The target is Cupin, a bacterial protein with this sequence: MTQPIHPVGGATFDLAAVEREMRREDAYQREGHTARTLVREPDLRIVLIVMKAGARMAEHRASETVSVHALSGHVRLRLPDKTVELPFGRLLVLEKGLRHDVEAIEESAFLLTLGWKSP

The starting antibody Fv, numbered sequentially along its heavy (H:) and light (L:) chains, was: VH: QVQLQQSGPRLVRPSQTLSLTCAISGDSITEDIVLWSWIRQSPSRGLEWLGRTFVGSGPFNDYAVSVKSRITVNPDTSRNQFTLQLNSVTPEDTALYYCARKYVVLGQSGSYFDYWGQGTLVTVSS VL: QSALTQPASVSGSPGQSITISCTGTSSDVRIDESVSWYQQHPDKAPKVLLYEVSKRASGVSSRFSGSKSGNTASLTISGLQAEDQADYHCSSRTRRIPTVFGGGTKLTVL

Modelled complex:
Amino acid sequence: MTQPIHPVGGATFDLAAVEREMRREDAYQREGHTARTLVREPDLRIVLIVMKAGARMAEHRASETVSVHALSGHVRLRLPDKTVELPFGRLLVLEKGLRHDVEAIEESAFLLTLGWKSP
Amino acid sequence: QVQLQQSGPRLVRPSQTLSLTCAISGDSITEDIVLWSWIRQSPSRGLEWLGRTFVGSGPFNDYAVSVKSRITVNPDTSRNQFTLQLNSVTPEDTALYYCARKYVVLGQSGSYFDYWGQGTLVTVSS
Amino acid sequence: QSALTQPASVSGSPGQSITISCTGTSSDVRIDESVSWYQQHPDKAPKVLLYEVSKRASGVSSRFSGSKSGNTASLTISGLQAEDQADYHCSSRTRRIPTVFGGGTKLTVL
Repeated sequence: MTQPIHPVGGATFDLAAVEREMRREDAYQREGHTARTLVREPDLRIVLIVMKAGARMAEHRASETVSVHALSGHVRLRLPDKTVELPFGRLLVLEKGLRHDVEAIEESAFLLTLGWKSP
Repeated sequence: QVQLQQSGPRLVRPSQTLSLTCAISGDSITEDIVLWSWIRQSPSRGLEWLGRTFVGSGPFNDYAVSVKSRITVNPDTSRNQFTLQLNSVTPEDTALYYCARKYVVLGQSGSYFDYWGQGTLVTVSS
Repeated sequence: QSALTQPASVSGSPGQSITISCTGTSSDVRIDESVSWYQQHPDKAPKVLLYEVSKRASGVSSRFSGSKSGNTASLTISGLQAEDQADYHCSSRTRRIPTVFGGGTKLTVL
């Protein structure tokens, strides 16, 4: 094989700027939270979420193993048998299928990163 | 009515640990929508947030980068109080120290310090 | 120094209106909805005046008002009175730091 491999360009995101845009959305004003998918690839999904103070995201199940990385403020995740506090900089990994809800203690932002693998 | 009462020594020698206590009345340290904070004030730096403790559904602490290596804030739920410990102090740590309650306004972007202790002037010198 | 810049001093006469500014010093400092303002008389702890830019805390006179434009928040005191002579501090946050304060403004009522 002698043909050059074209470089795949990196994608960069100014997360602070995206957060500001998301906070102007009608959904944010109406629901107190909104989400934006930044990366949707066959093997990777990255989602940014912003929440107003006191907002809650109703109980969900993790569809895949997911990391939750707090970028600002403070979110609290209620798991079946414990509550986890996520201030700026803390990372939580949720196993596939684990039930949880999310509450923002302060106006917050967090990043979800999901990988895809066969069981 | 919520009141924050501070106590602790006012003179500390260099290299020692500064230790202050904030006793809470009229509220519980375990309140879910408040953050218990330490703030200091000096002529050269003005008001400076040092750290906070949140007890709620489980204790969590958050510290300013400038003091993170030397600071500990401990809640004491049995006595309804929280403490500040600042290790290895120097004269640059001379300041008026306040504890304060940060109240989170639900459904809003803002929060604010609604109750403050009386202040403790701590001098660090030989 | 401070993440938020305030003028070191302002002055006014009784009955006048004055405005104190609070400007973010970098792109990371939010002059948005998280701004709060505190009044501090000599030898007293700060007392909250405004939160969320313009909302008055309980018991605070309507002579105190707040606004923001661009990366600057403003506290306006109308109908200046002698007891308004105090230090005034703004507070906000950065993405990493939940609380930052301005350097403070000394208001003198002449």

All structures and shifts in binding were computed, and none was measured.

## Mutant 1: H:Leu35 to Tyr

Changing H:Leu35 to Tyr in CDR-H1 left predicted affinity far higher. The leucine had only grazed the target's Glu106, whereas tyrosine packed against both Glu106 and His74 and hydrogen-bonded to the histidine. Nearby, H:Asp32 gained a salt bridge to the target's Arg76. The larger, polar-tipped ring probably filled underused space, and this mutant became the current lead.

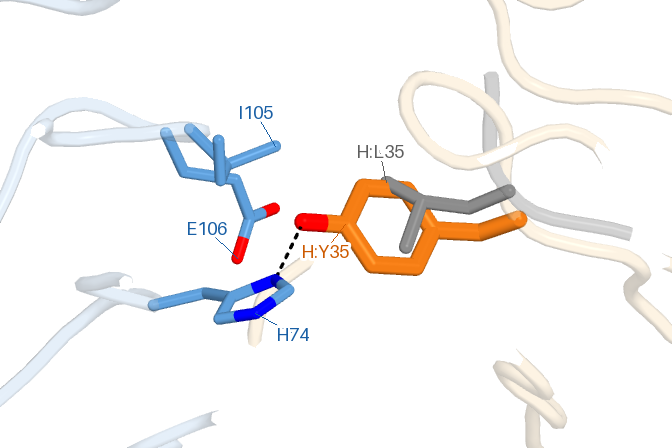
H:Leu35 (gray) to Tyr (orange), with the target's His74, Ile105 and Glu106 in blue. Each close-up shows one of several predicted models, with close polar atoms joined by dashes; the text counts only contacts that most of the models share.

## Mutant 2: H:Arg52 to Lys

Against the current lead, H:Arg52 to Lys in CDR-H2 lost heavily on predicted affinity. Both side chains formed a salt bridge with the target's Glu106, so charge alone was apparently not enough. H:Tyr35 stopped packing against the target's His74, suggesting that arginine's broad guanidinium group helped organize its surroundings. Arginine stayed.

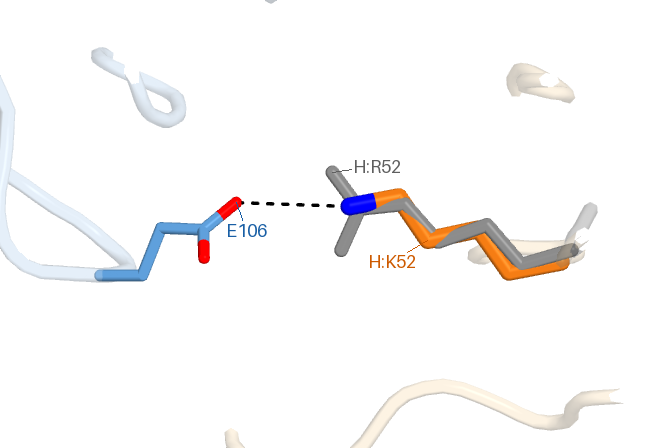
H:Arg52 to Lys, with the target's Glu106.

## Mutant 3: H:Gly107 to Phe

Introducing H:Gly107 to Phe in CDR-H3 loosened the lead's modelled grip. The backbone hydrogen bond to the target's Ala53 survived and the ring settled against neighboring Gly54, but H:Asp32 lost some contact with the target's Arg76. The loop may need the backbone freedom of glycine, which was retained.

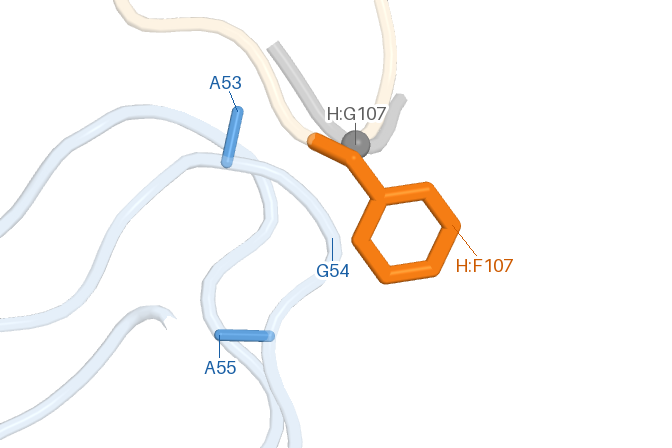
H:Gly107 to Phe, with the target's Ala53, Gly54 and Ala55.

## Mutant 4: H:Gly58 to Asp

Computed affinity came out higher with H:Gly58 to Asp in CDR-H2. Glycine had hardly reached the target's Glu85 and Arg90. Aspartate formed a salt bridge with Arg90, hydrogen-bonded to the Glu85 backbone and rested against Val84 and Glu85. A short acidic side chain seemed well matched to this combination of strand backbone and positive charge, and the change was carried forward.

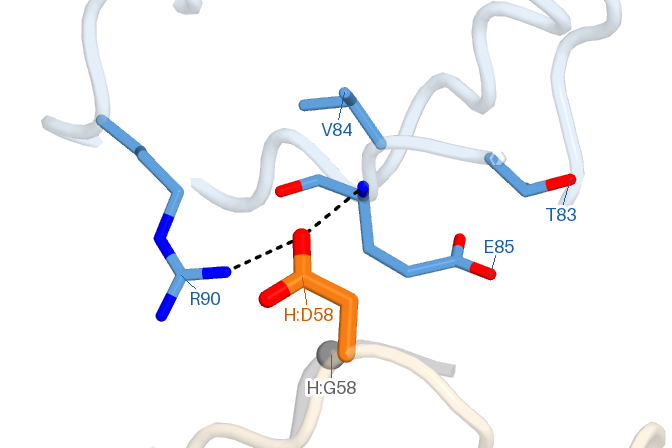
H:Gly58 to Asp, with the target's Thr83, Val84, Glu85 and Arg90.

## Mutant 5: H:Ile33 to Tyr

The H:Ile33 to Tyr mutant beat the current lead on predicted affinity. This CDR-H1 isoleucine had made no lasting contact, while tyrosine lay against the target's Glu103 and Ile105 and hydrogen-bonded to Glu103. CDR-H3 also picked up contacts. The ring's longer reach plausibly explained the gain, and it joined the lead.

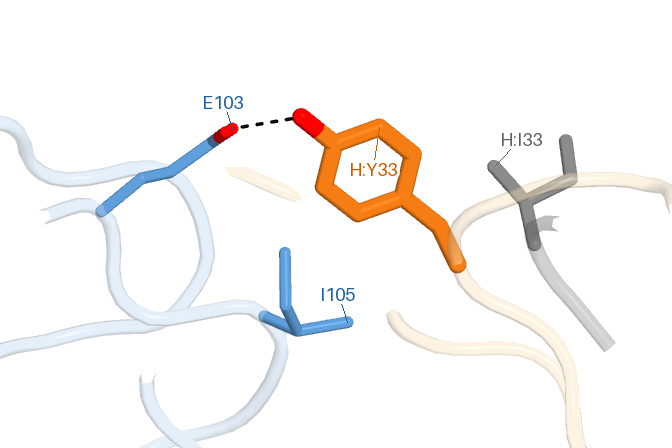
H:Ile33 to Tyr, with the target's Glu103 and Ile105.

## Mutant 6: L:Arg30 to Lys

Swapping L:Arg30 to Lys in CDR-L1 left the modelled grip about the same. Either residue leaned against Arg20 on a target helix, placing two positive charges close together. Neither the packing nor the likely repulsion had changed, and the lead kept arginine.

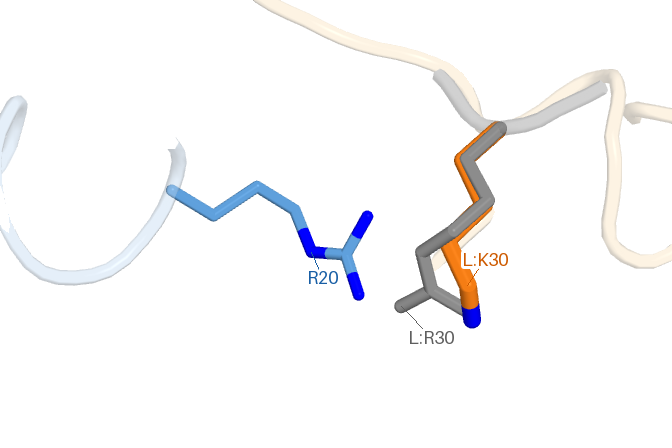
L:Arg30 to Lys, with the target's Arg20.

## Mutant 7: L:Arg93 to Ser

Changing L:Arg93 to Ser in CDR-L3 seemed to leave predicted affinity where it was. Arginine had held the target's Glu107 through a salt bridge, packing and a hydrogen bond to its backbone, and serine made none of these. However, arginine had also sat near the target's Arg23, so relief from repulsion may have offset the loss. The change was not kept.

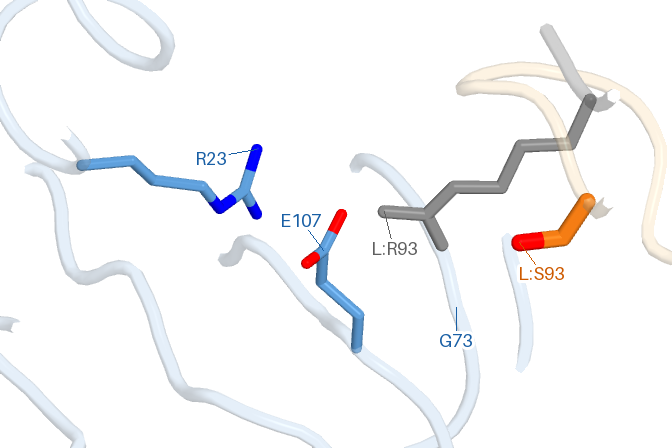
L:Arg93 to Ser, with the target's Arg23, Gly73 and Glu107.

## Mutant 8: L:Arg96 to Glu

The L:Arg96 to Glu mutant tied with the current lead on computed affinity. Both versions of this CDR-L3 residue rested against the target's Phe88, suggesting that the contact relied on the side chain's carbon stem more than its charge. The lead stayed as it was.

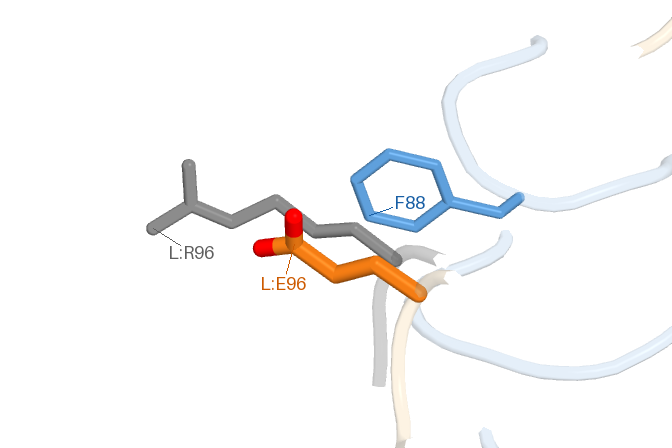
L:Arg96 to Glu, with the target's Phe88.

## Mutant 9: H:Tyr33 to Phe

Putting H:Tyr33 to Phe into the lead left its predicted grip essentially unchanged. Without the hydroxyl, the ring lost its contacts with the target's Glu103, but it still met Ile105 and now touched Gly54. That hydrogen bond therefore looked dispensable as long as an aromatic ring remained. Tyrosine was retained.

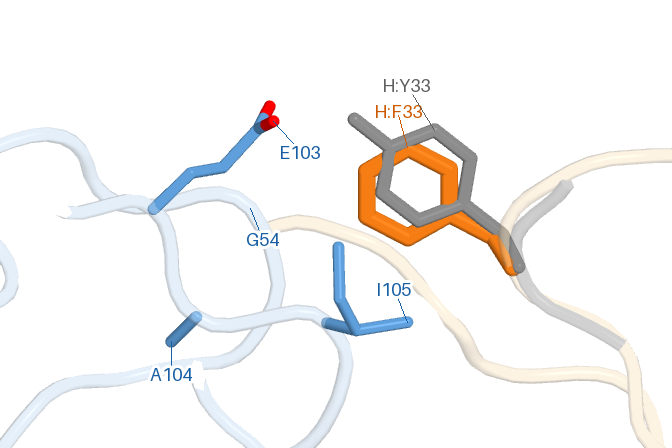
H:Tyr33 to Phe, with the target's Gly54, Glu103, Ala104 and Ile105.

## Mutant 10: H:Phe60 to Asp

Predicted affinity fell sharply with H:Phe60 to Asp in CDR-H2. Phenylalanine had covered the target's His74, Glu85 and Pro87. The mutant could not be placed reliably on the target, so its contacts are unknown. Removing a broad nonpolar surface while adding negative charge near Glu85 is a plausible cause. The change was dropped.

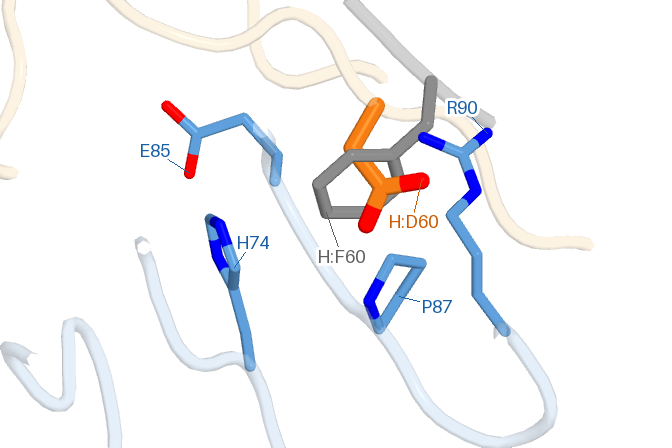
H:Phe60 to Asp, laid onto the earlier design's pose, with the target's His74, Glu85, Pro87 and Arg90.

## Mutant 11: H:Tyr33 to Thr

Against the current lead, H:Tyr33 to Thr lost on computed affinity. Threonine gave up the contacts with the target's Glu103 and Ile105 and found no stable replacement. Like the original isoleucine, it was probably too short to span a gap that both aromatic residues crossed. Tyrosine stayed again.

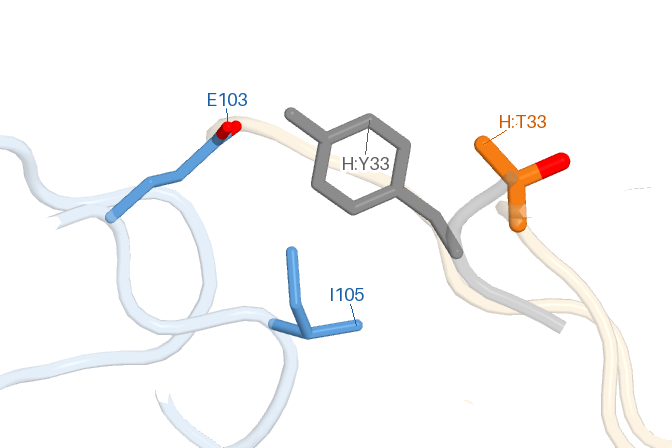
H:Tyr33 to Thr, with the target's Glu103 and Ile105.

## Mutant 12: H:Leu106 to Arg

Grafting H:Leu106 to Arg onto the lead tightened its modelled grip. This CDR-H3 leucine had only brushed the target's Ala53 and Gly54, and arginine made no persistent contact, so direct interactions do not explain the gain. The loop's other contacts did shift: H:Val104 moved from the target's Glu106 to Ile105, and H:Ser109 took over hydrogen bonding to Ala53 from H:Gly107 and H:Gln108. This mutant became the current lead.

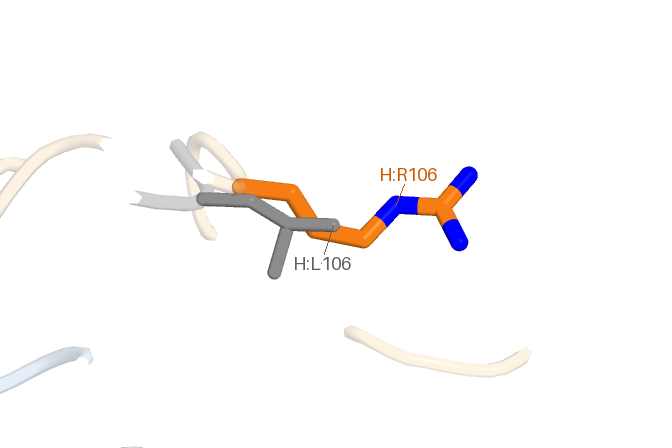
H:Leu106 to Arg, with the old binder laid onto the new pose and no target residue close enough to draw.

## Mutant 13: L:Ser27 to Tyr

Changing L:Ser27 to Tyr in CDR-L1 left expected affinity roughly level. Serine had sat against the target's Arg20, which the much larger tyrosine only skimmed. The extra bulk found no new partner, and serine stayed.

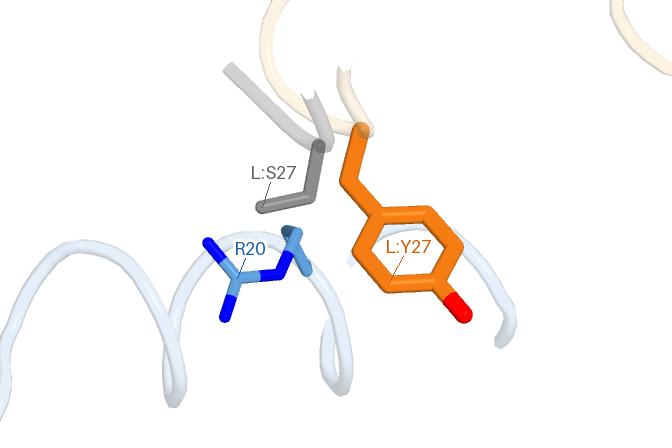
L:Ser27 to Tyr, with the target's Arg20.

## Mutant 14: H:Phe54 to Asp

The H:Phe54 to Asp mutant trailed the current lead on predicted affinity. This CDR-H2 ring had packed against the target's His74 and Glu85. Aspartate lost that packing and put a negative charge beside Glu85, and both effects probably hurt. Unlike H:Asp58, it formed no compensating salt bridge. Phenylalanine was kept.

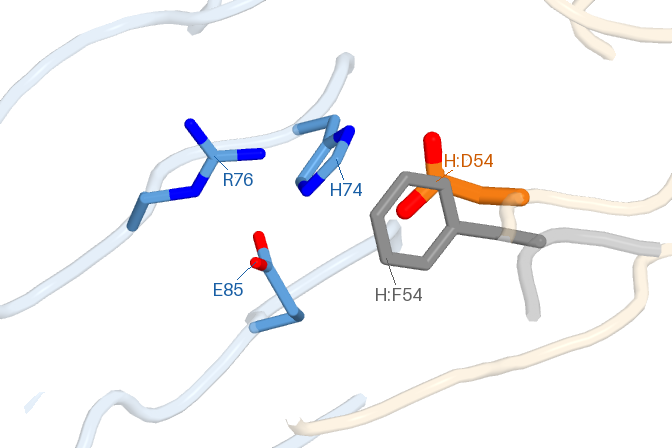
H:Phe54 to Asp, with the target's His74, Arg76 and Glu85.

## Mutant 15: L:Arg95 to Tyr

Introducing L:Arg95 to Tyr in CDR-L3 weakened the lead's modelled grip. Arginine had lain against Ala16 and Glu19 on the target helix, forming a salt bridge with Glu19. Tyrosine packed against Glu19 and Arg20 but could not replace the charge pairing, which likely explains the loss. Arginine stayed.

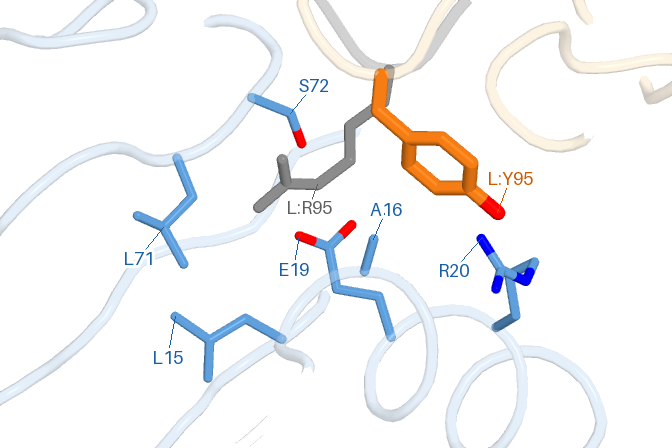
L:Arg95 to Tyr, with target residues including Ala16, Glu19 and Arg20.

## What this target wants

The best design overall combined H:Leu35 to Tyr, H:Gly58 to Asp, H:Ile33 to Tyr and H:Leu106 to Arg. It had a confidently modelled interface and was predicted to bind far better than the start.

Its sequence was: VH: QVQLQQSGPRLVRPSQTLSLTCAISGDSITEDYVYWSWIRQSPSRGLEWLGRTFVGSDPFNDYAVSVKSRITVNPDTSRNQFTLQLNSVTPEDTALYYCARKYVVRGQSGSYFDYWGQGTLVTVSS VL: QSALTQPASVSGSPGQSITISCTGTSSDVRIDESVSWYQQHPDKAPKVLLYEVSKRASGVSSRFSGSKSGNTASLTISGLQAEDQADYHCSSRTRRIPTVFGGGTKLTVL

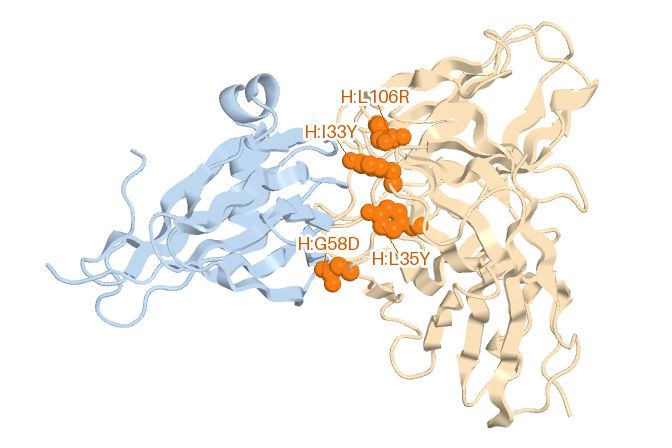
The whole final complex, with the target pale blue, the binder pale orange and the side chains that differ from the start as orange spheres.

The predictions favor heavy-chain aromatics across the target's His74, Glu85, Pro87, Ile105 and Glu106: tyrosine at H:35, tyrosine or phenylalanine at H:33, and phenylalanine at H:54 and H:60. They also favor matched charges, with H:Arg52 facing the target's Glu106, H:Asp58 facing Arg90 and L:Arg95 facing Glu19. In CDR-H3 they prefer glycine at H:107 and, for unclear reasons, arginine at H:106.

Positions L:27, L:30, L:93 and L:96 each tolerated the one change tried. The predictions argue against aspartate at H:54 or H:60, short branched residues at H:33, lysine at H:52, phenylalanine at H:107 and giving up the salt bridge at L:95.